# Designing a minibinder against a HicB family antitoxin

The target is a type II toxin-antitoxin system HicB family antitoxin.

Target sequence: MRFKVVLEKEEDGGYSVHVPALPGCHTQGDNREEALMNAKEAIECYLEGLEKDKKSLESLPKIDIVTVAV

Starting binder: MKKEFKRLKQIDNRILSVSVVRSRKTGKIILQIKFLKENSKIPTFDPDVDAFFFVFKDLDEAESFAKKNLPNRKVKYFLR

Here is the predicted structure of the unmutated complex.
């Protein structure tokens, strides 16, 4: 299973991460590699929370991420 | 950076819960901080709630972070 993540570089050199397909899933890391590893952990924790609450991915908003030339 | 996260100061007055869980795959410790989105008036709706997930190598690191950054918050533990 694959999730797109959004990385935002912070002023202190670290990264914030959010996951568009998973509303409210935020994490961070001190560098890009750590942020991505932490995103994997955060996503897994979020999905376990859905299962614990007897919810499924299908209960979340569907999203699409596309490129638009300008 | 793990010892302090500036965004926690921005949400401090909107925090709903602080929880510690263990990752099933890696055994790492995850501190989950649930909070209301800015301008939310109904705290029970999922769209109005966000979460920060902080990942630590062990419980000692997570507890040190929580003590420093969340000193007045009760931490719920969901460890096996």
């Amino acid at each position: 299973m694959r999730f797109k993540v959004v990385l935002e570089k912070e002023e202190d050199g670290g990264y914030s991460v959010h996951v568009p397909a998973l509303p409210g899933c935020h994490t961070q890391g001190d560098n890009r590699e750590e942020a991505l590893m932490n995103a994997k952990e955060a996503i897994e924790c979020y999905l376990e929370g859905l299962e614990k609450d007897k919810k499924s991915l299908e209960s979340l908003p569907k999203i699409d991420i596309v490129t638009v030339a300008v | 950076m793990k010892k302090e996260f500036k965004r926690l100061k921005q949400i401090d007055n909107r925090i709903l819960s602080v929880s510690v869980v263990r990752s099933r795959k890696t055994g790492k410790i995850i501190l989950q901080i649930k909070f209301l989105k800015e301008n939310s008036k109904i705290p029970t709706f999922d769209p109005d709630v966000d979460a920060f997930f902080f990942v630590f190598k062990d419980l000692d690191e997570a507890e040190s972070f929580a003590k420093k950054n969340l000193p007045n918050r009760k931490v719920k533990y969901f460890l096996r």

Every structure and binding outcome here comes from prediction, and none has been measured.

## The binder's third strand and a nearby loop

The first step is T26→Y + F53→I. Binder T26 hydrogen-bonds to target E41, while binder F53 lies against target C25, A42, C45 and Y46. What happens to predicted binding? It falls far below that of the starting design, our reference. No reliable pose emerges. Isoleucine may fill the ring's hydrophobic site poorly, though either replacement could be responsible.

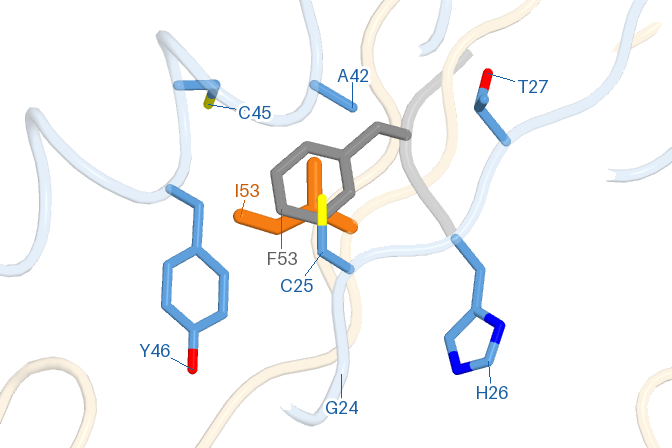
F53→I near target C25, A42, C45 and Y46, with the old side chain gray, the new one orange and target residues blue. Dashes in these pictures mark polar contacts in a single prediction; the description keeps to bonds found in a majority of the models.

Would T26→I + F52→L hurt, given that T26 bonds to target E41 and F52 rests on target H26? Yes, it is predicted to hurt badly, and the binder cannot be placed with confidence. Isoleucine lacks threonine's hydroxyl, a plausible cost beside a glutamate, but its effect cannot be separated from the leucine's.

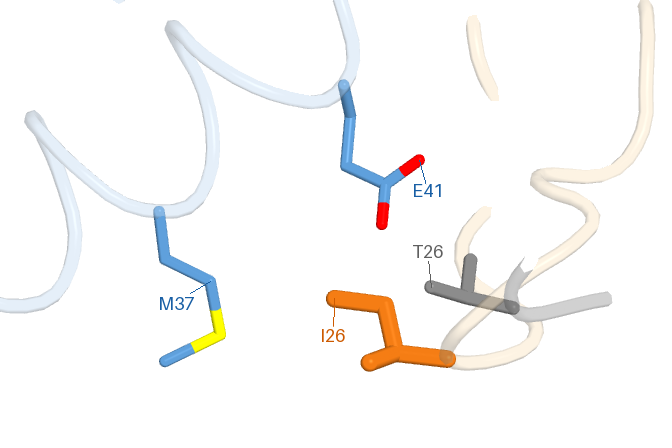
T26→I near target M37 and E41.

## The first helix and the contacts with the target's helix

Binder F5 has no steady target contact, and I30 leans on target E41 and C45. Does F5→H + I30→V send predicted binding up, down or leave it flat? Flat. H5 makes no steady contact either, V30 keeps only C45, and binder K3 gains a salt bridge to target D12. A slightly smaller branched side chain seems adequate at 30.

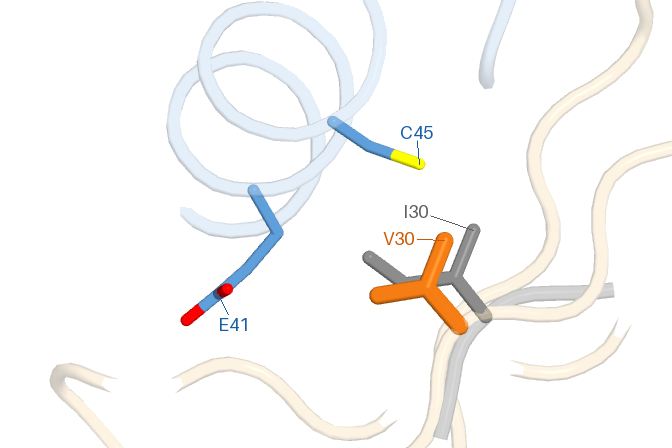
I30→V near target E41 and C45.

Binder R7 forms a salt bridge with target E10 and a hydrogen bond with target S16, and K25 pairs with target E44. Would you agree that R7→T + K25→S makes a better binder? The prediction puts it about equal. T7 and S25 hydrogen-bond to target Q28 and E44 respectively, perhaps making up for the lost salt bridges.

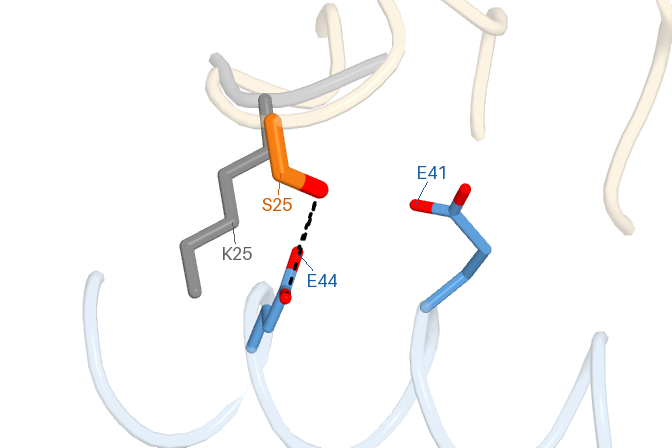
K25→S near target E41 and E44.

Binder M1 only grazes target D30, whereas I30 sits on target E41 and C45. Would M1→Y + I30→R help or hurt? It hurts greatly in the model, leaving no trustworthy pose. Arginine might seem a natural partner for E41, but it could put a long, charged group where close packing is needed. The tyrosine may also contribute.

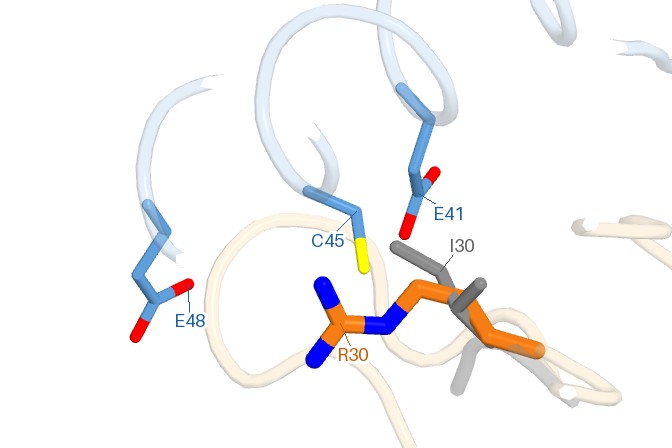
I30→R near target E41, C45 and E48.

## Along the third strand

Next comes D46→F + F53→S. Binder D46 brushes target K55, and F53 covers the patch around target C45 and Y46. How does predicted binding respond? It drops steeply, with no dependable pose. A small polar serine would probably leave that hydrophobic patch uncovered, although the added phenylalanine is not tested separately.

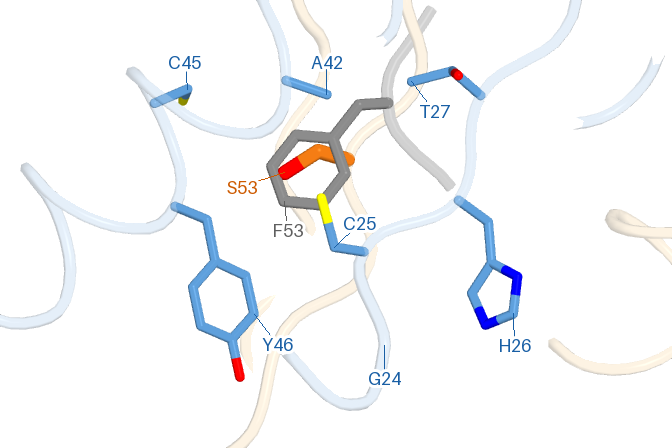
F53→S near target C25, A42, C45 and Y46.

Binder D50 contacts target G24 and H26, and V55 contacts target N38 and E41. Would D50→G + V55→F weaken the interaction? Yes, it is expected to, and the pose becomes uncertain. Glycine could loosen the strand, or phenylalanine could crowd the target's helix.

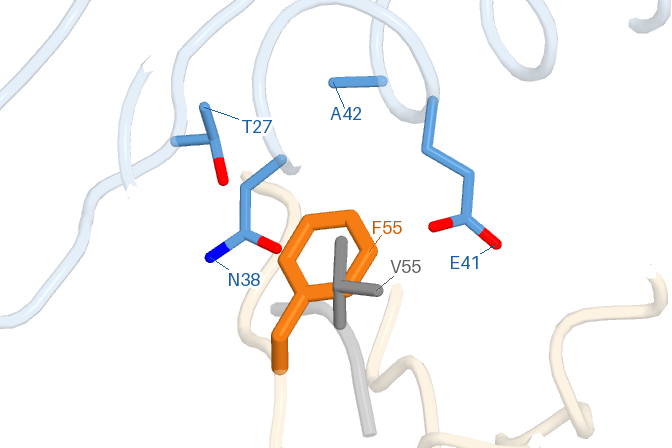
V55→F near target T27, N38, E41 and A42.

Consider M1→S + A51→L, where M1 skims target D30 and A51 makes backbone hydrogen bonds with target G24 and H26. Is predicted binding up, down or flat? Up, and this design becomes the reference. L51 keeps the backbone bonds and reaches target Y46, while S1 still only skims D30. Binder D50 gains a hydrogen bond to target H26, and F52 adds contacts with target T27 and Q28. Extra hydrophobic coverage by leucine is the likelier explanation, though the two replacements arrive together.

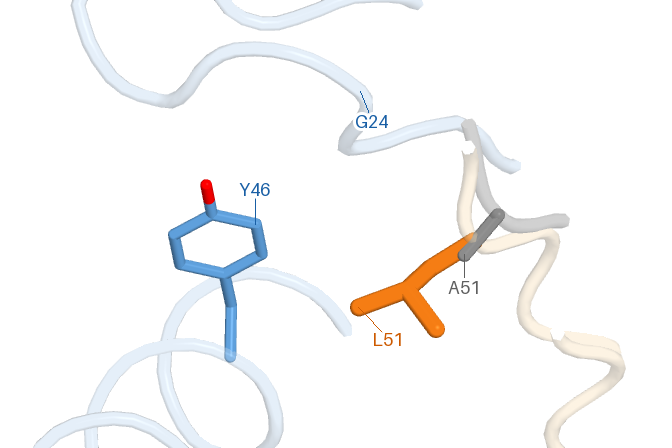
A51→L near target G24 and Y46.

## The amino terminus and the strands

Binder K3 lies against target E10 and hydrogen-bonds to the backbone of target G13. Suppose someone claims that K3→M improves binding: do you agree? The model finds it about equal, so the lysine stays. M3 spreads over target E10, G14, Y15, S16 and Q28, but that packing may merely offset the lost hydrogen bond.

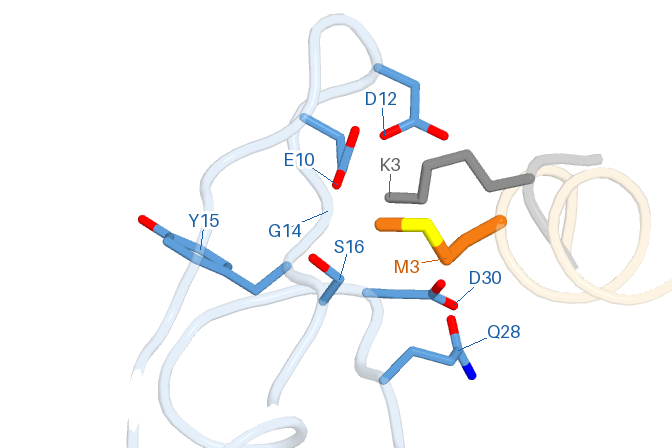
K3→M near target E10, G14, Y15, S16 and Q28.

Binder S1 is at the fringe of target D30, and F53 touches target C25, A42, C45 and Y46. Does S1→K + F53→M help or hurt? It is predicted to hurt. K1 finds no steady partner. M53 retains the backbone bonds and the packing on A42 and C45, but loses C25 and Y46, and binder L51 also leaves Y46. A flexible chain seems a poor substitute for the broad ring.

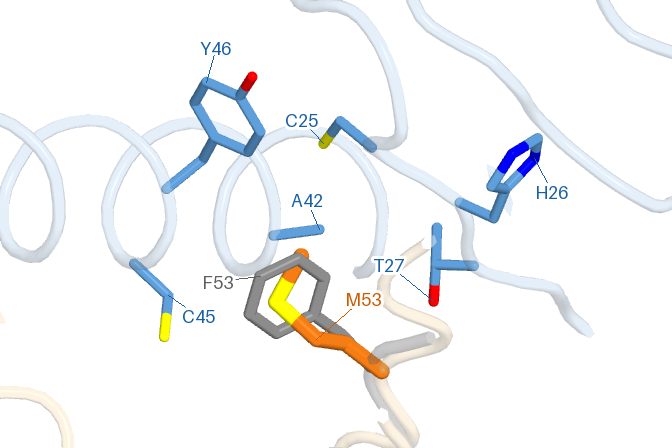
F53→M near target C25, A42, C45 and Y46.

With K25 salt-bridged to target E44 and I30 against target E41 and C45, what does K25→N + I30→M do? It impairs modelled binding. N25 hydrogen-bonds to E44, and M30 keeps both of isoleucine's partners, so the contacts explain little. Since the earlier variant with serine at 25 held level, suspicion leans toward the longer, unbranched methionine.

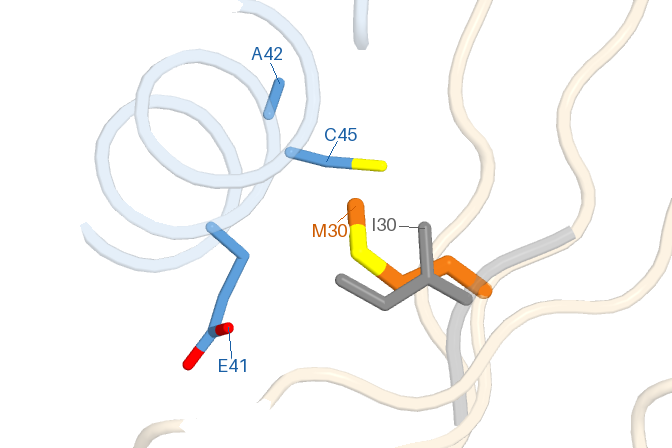
I30→M near target E41, A42 and C45.

Binder K3 engages target E10 and G13, and V55 rests on target N38 and E41. Would K3→A + V55→M harm binding? Yes, according to the prediction. A3 hardly reaches target E10 and D12. M55 adds target A42, but binder I30 loses target E41. Lost contact at 3 and crowding at 55 are both plausible causes.

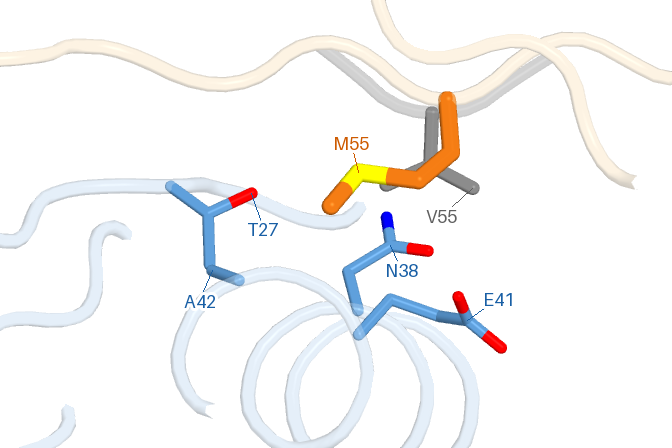
V55→M near target T27, N38, E41 and A42.

Binder R24 forms a salt bridge with target E48, and F53 occupies the patch by target C45. Which way does R24→I + F53→I move predicted binding? Sharply down, with no credible pose. The salt bridge is no longer possible, but isoleucine at 53 has now accompanied a large drop with two different companion replacements, which points toward the missing ring.

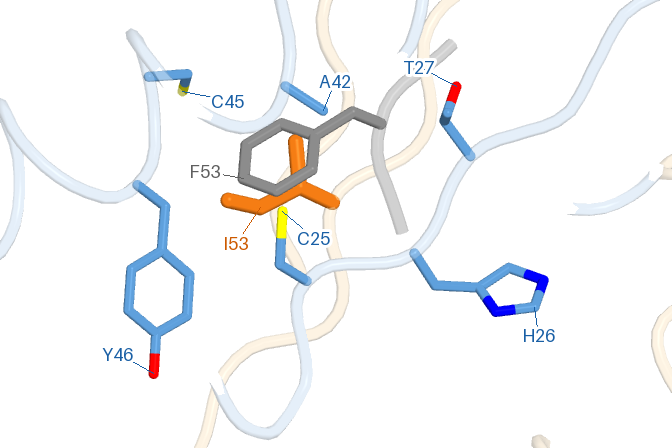
F53→I near target C25, A42, C45 and Y46.

Now take K3→M + E4→A, with K3 touching target E10 and G13, and E4 packing against and hydrogen-bonding to target Q28. Would you accept that this variant binds better? The prediction agrees, making it the new reference. M3 contacts target E10 and Q28, A4 bonds to Q28 through its backbone, and binder F35 gains target H26. Because K3→M alone changed little, E4→A appears to make the difference, possibly in concert with it. Removing a negative charge near an acidic target surface may help.

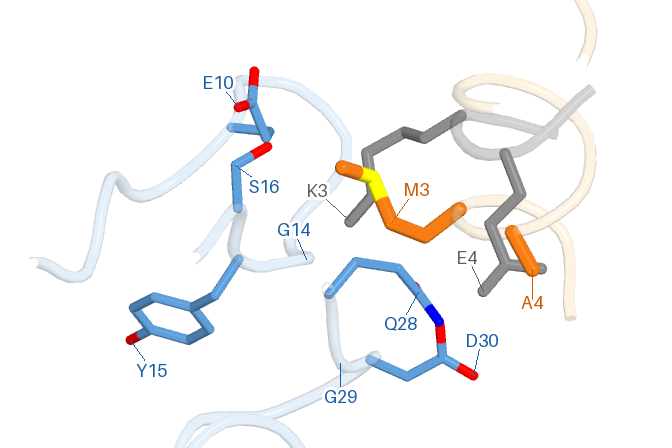
K3→M + E4→A near target E10, Q28, G29 and D30.

Binder F52 lies across target H26, T27 and Q28. Would F52→M help or hurt? It is predicted to help, and the reference now carries it. M52 touches only H26, and A4 loses its bond to Q28. However, binder F53 gains a backbone hydrogen bond to Q28, K2 gains one to target D30, and K6 forms a salt bridge with target E10. The flexible side chain may let the strand and first helix settle more favorably.

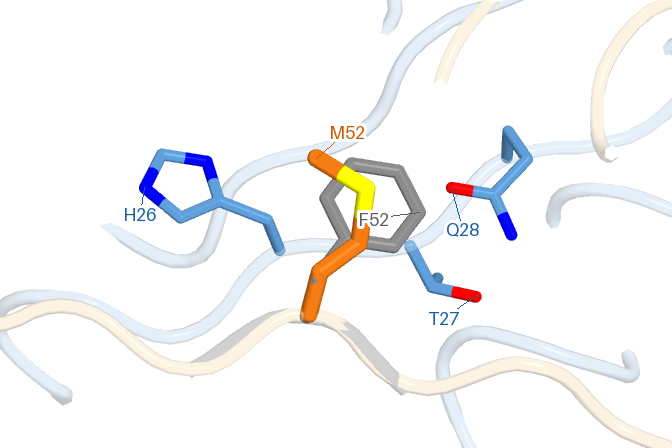
F52→M near target H26, T27 and Q28.

## Around the target's acidic helix

Binder K28 has only glancing contact with target E41. What effect does K28→L have on predicted binding? Essentially none. L28 does pack on E41, but a nonpolar contact with a charged side chain probably offers little.

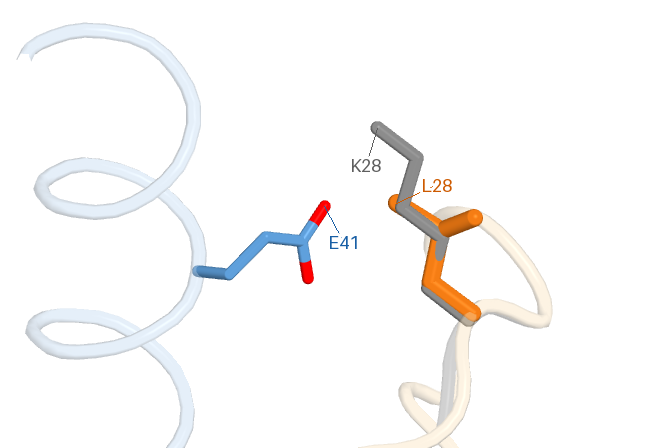
K28→L near target E41.

Binder S23 hydrogen-bonds to target E41, and K25 pairs with target E44. Would S23→N + K25→S hurt? No, the model suggests no real effect. N23 bonds to both glutamates, S25 scarcely meets E44, and binder I30 loses E41. The asparagine may compensate for the lysine's lost contact.

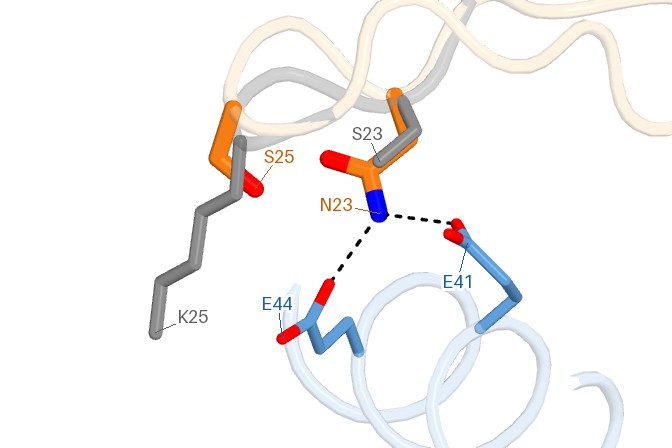
S23→N + K25→S near target E41 and E44.

Binder V55 sits against target N38 and E41. Does V55→P take predicted binding up, down or nowhere? Down. P55 keeps both partners and a few contacts appear elsewhere, but binder F53 loses its backbone bond to target Q28, and I30 loses E41. Proline's constrained backbone probably disturbs the strand.

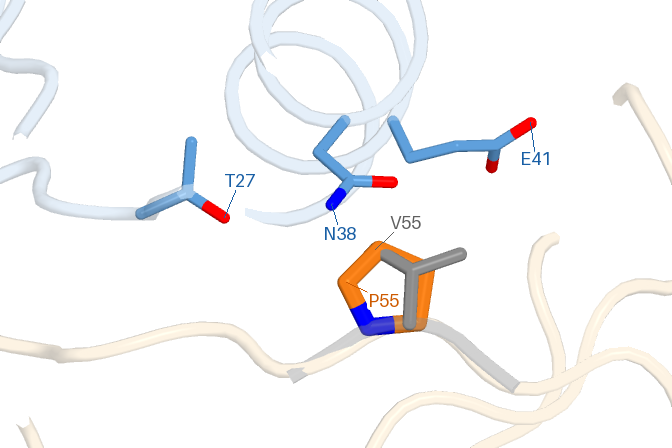
V55→P near target T27, N38 and E41.

## What the predictions favor

The best design carries M1→S + K3→M + E4→A + A51→L + F52→M. It has a confidently modelled interface and is predicted to bind far better than the start.

Final binder: SKMAFKRLKQIDNRILSVSVVRSRKTGKIILQIKFLKENSKIPTFDPDVDLMFFVFKDLDEAESFAKKNLPNRKVKYFLR

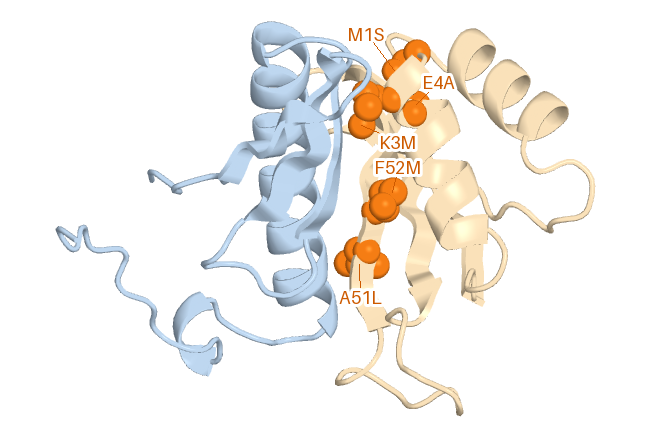
The final complex, with the target pale blue, the binder pale orange and the side chains that differ from the start as orange spheres.

The predictions favor a binder strand that pairs its backbone with target G24 to Q28 and presents hydrophobic side chains to the adjoining helix. Phenylalanine at binder position 53 covers target C25, A42, C45 and Y46, and leucine at 51 extends that coverage. Methionine is preferred over phenylalanine at 52, while compact branched residues suit 30 (isoleucine or valine) and 55 (valine).

Target E41, E44 and E48 appear to want hydrogen-bond donors or positive charges at binder positions 23 to 26, with some freedom at 23 and 25. In the first helix, the models favor methionine at 3 together with alanine at 4.

They argue against proline at 55 and, less directly because those replacements came in pairs, against removing the ring at 53, lengthening 30 or 55, or putting bulkier residues in place of T26.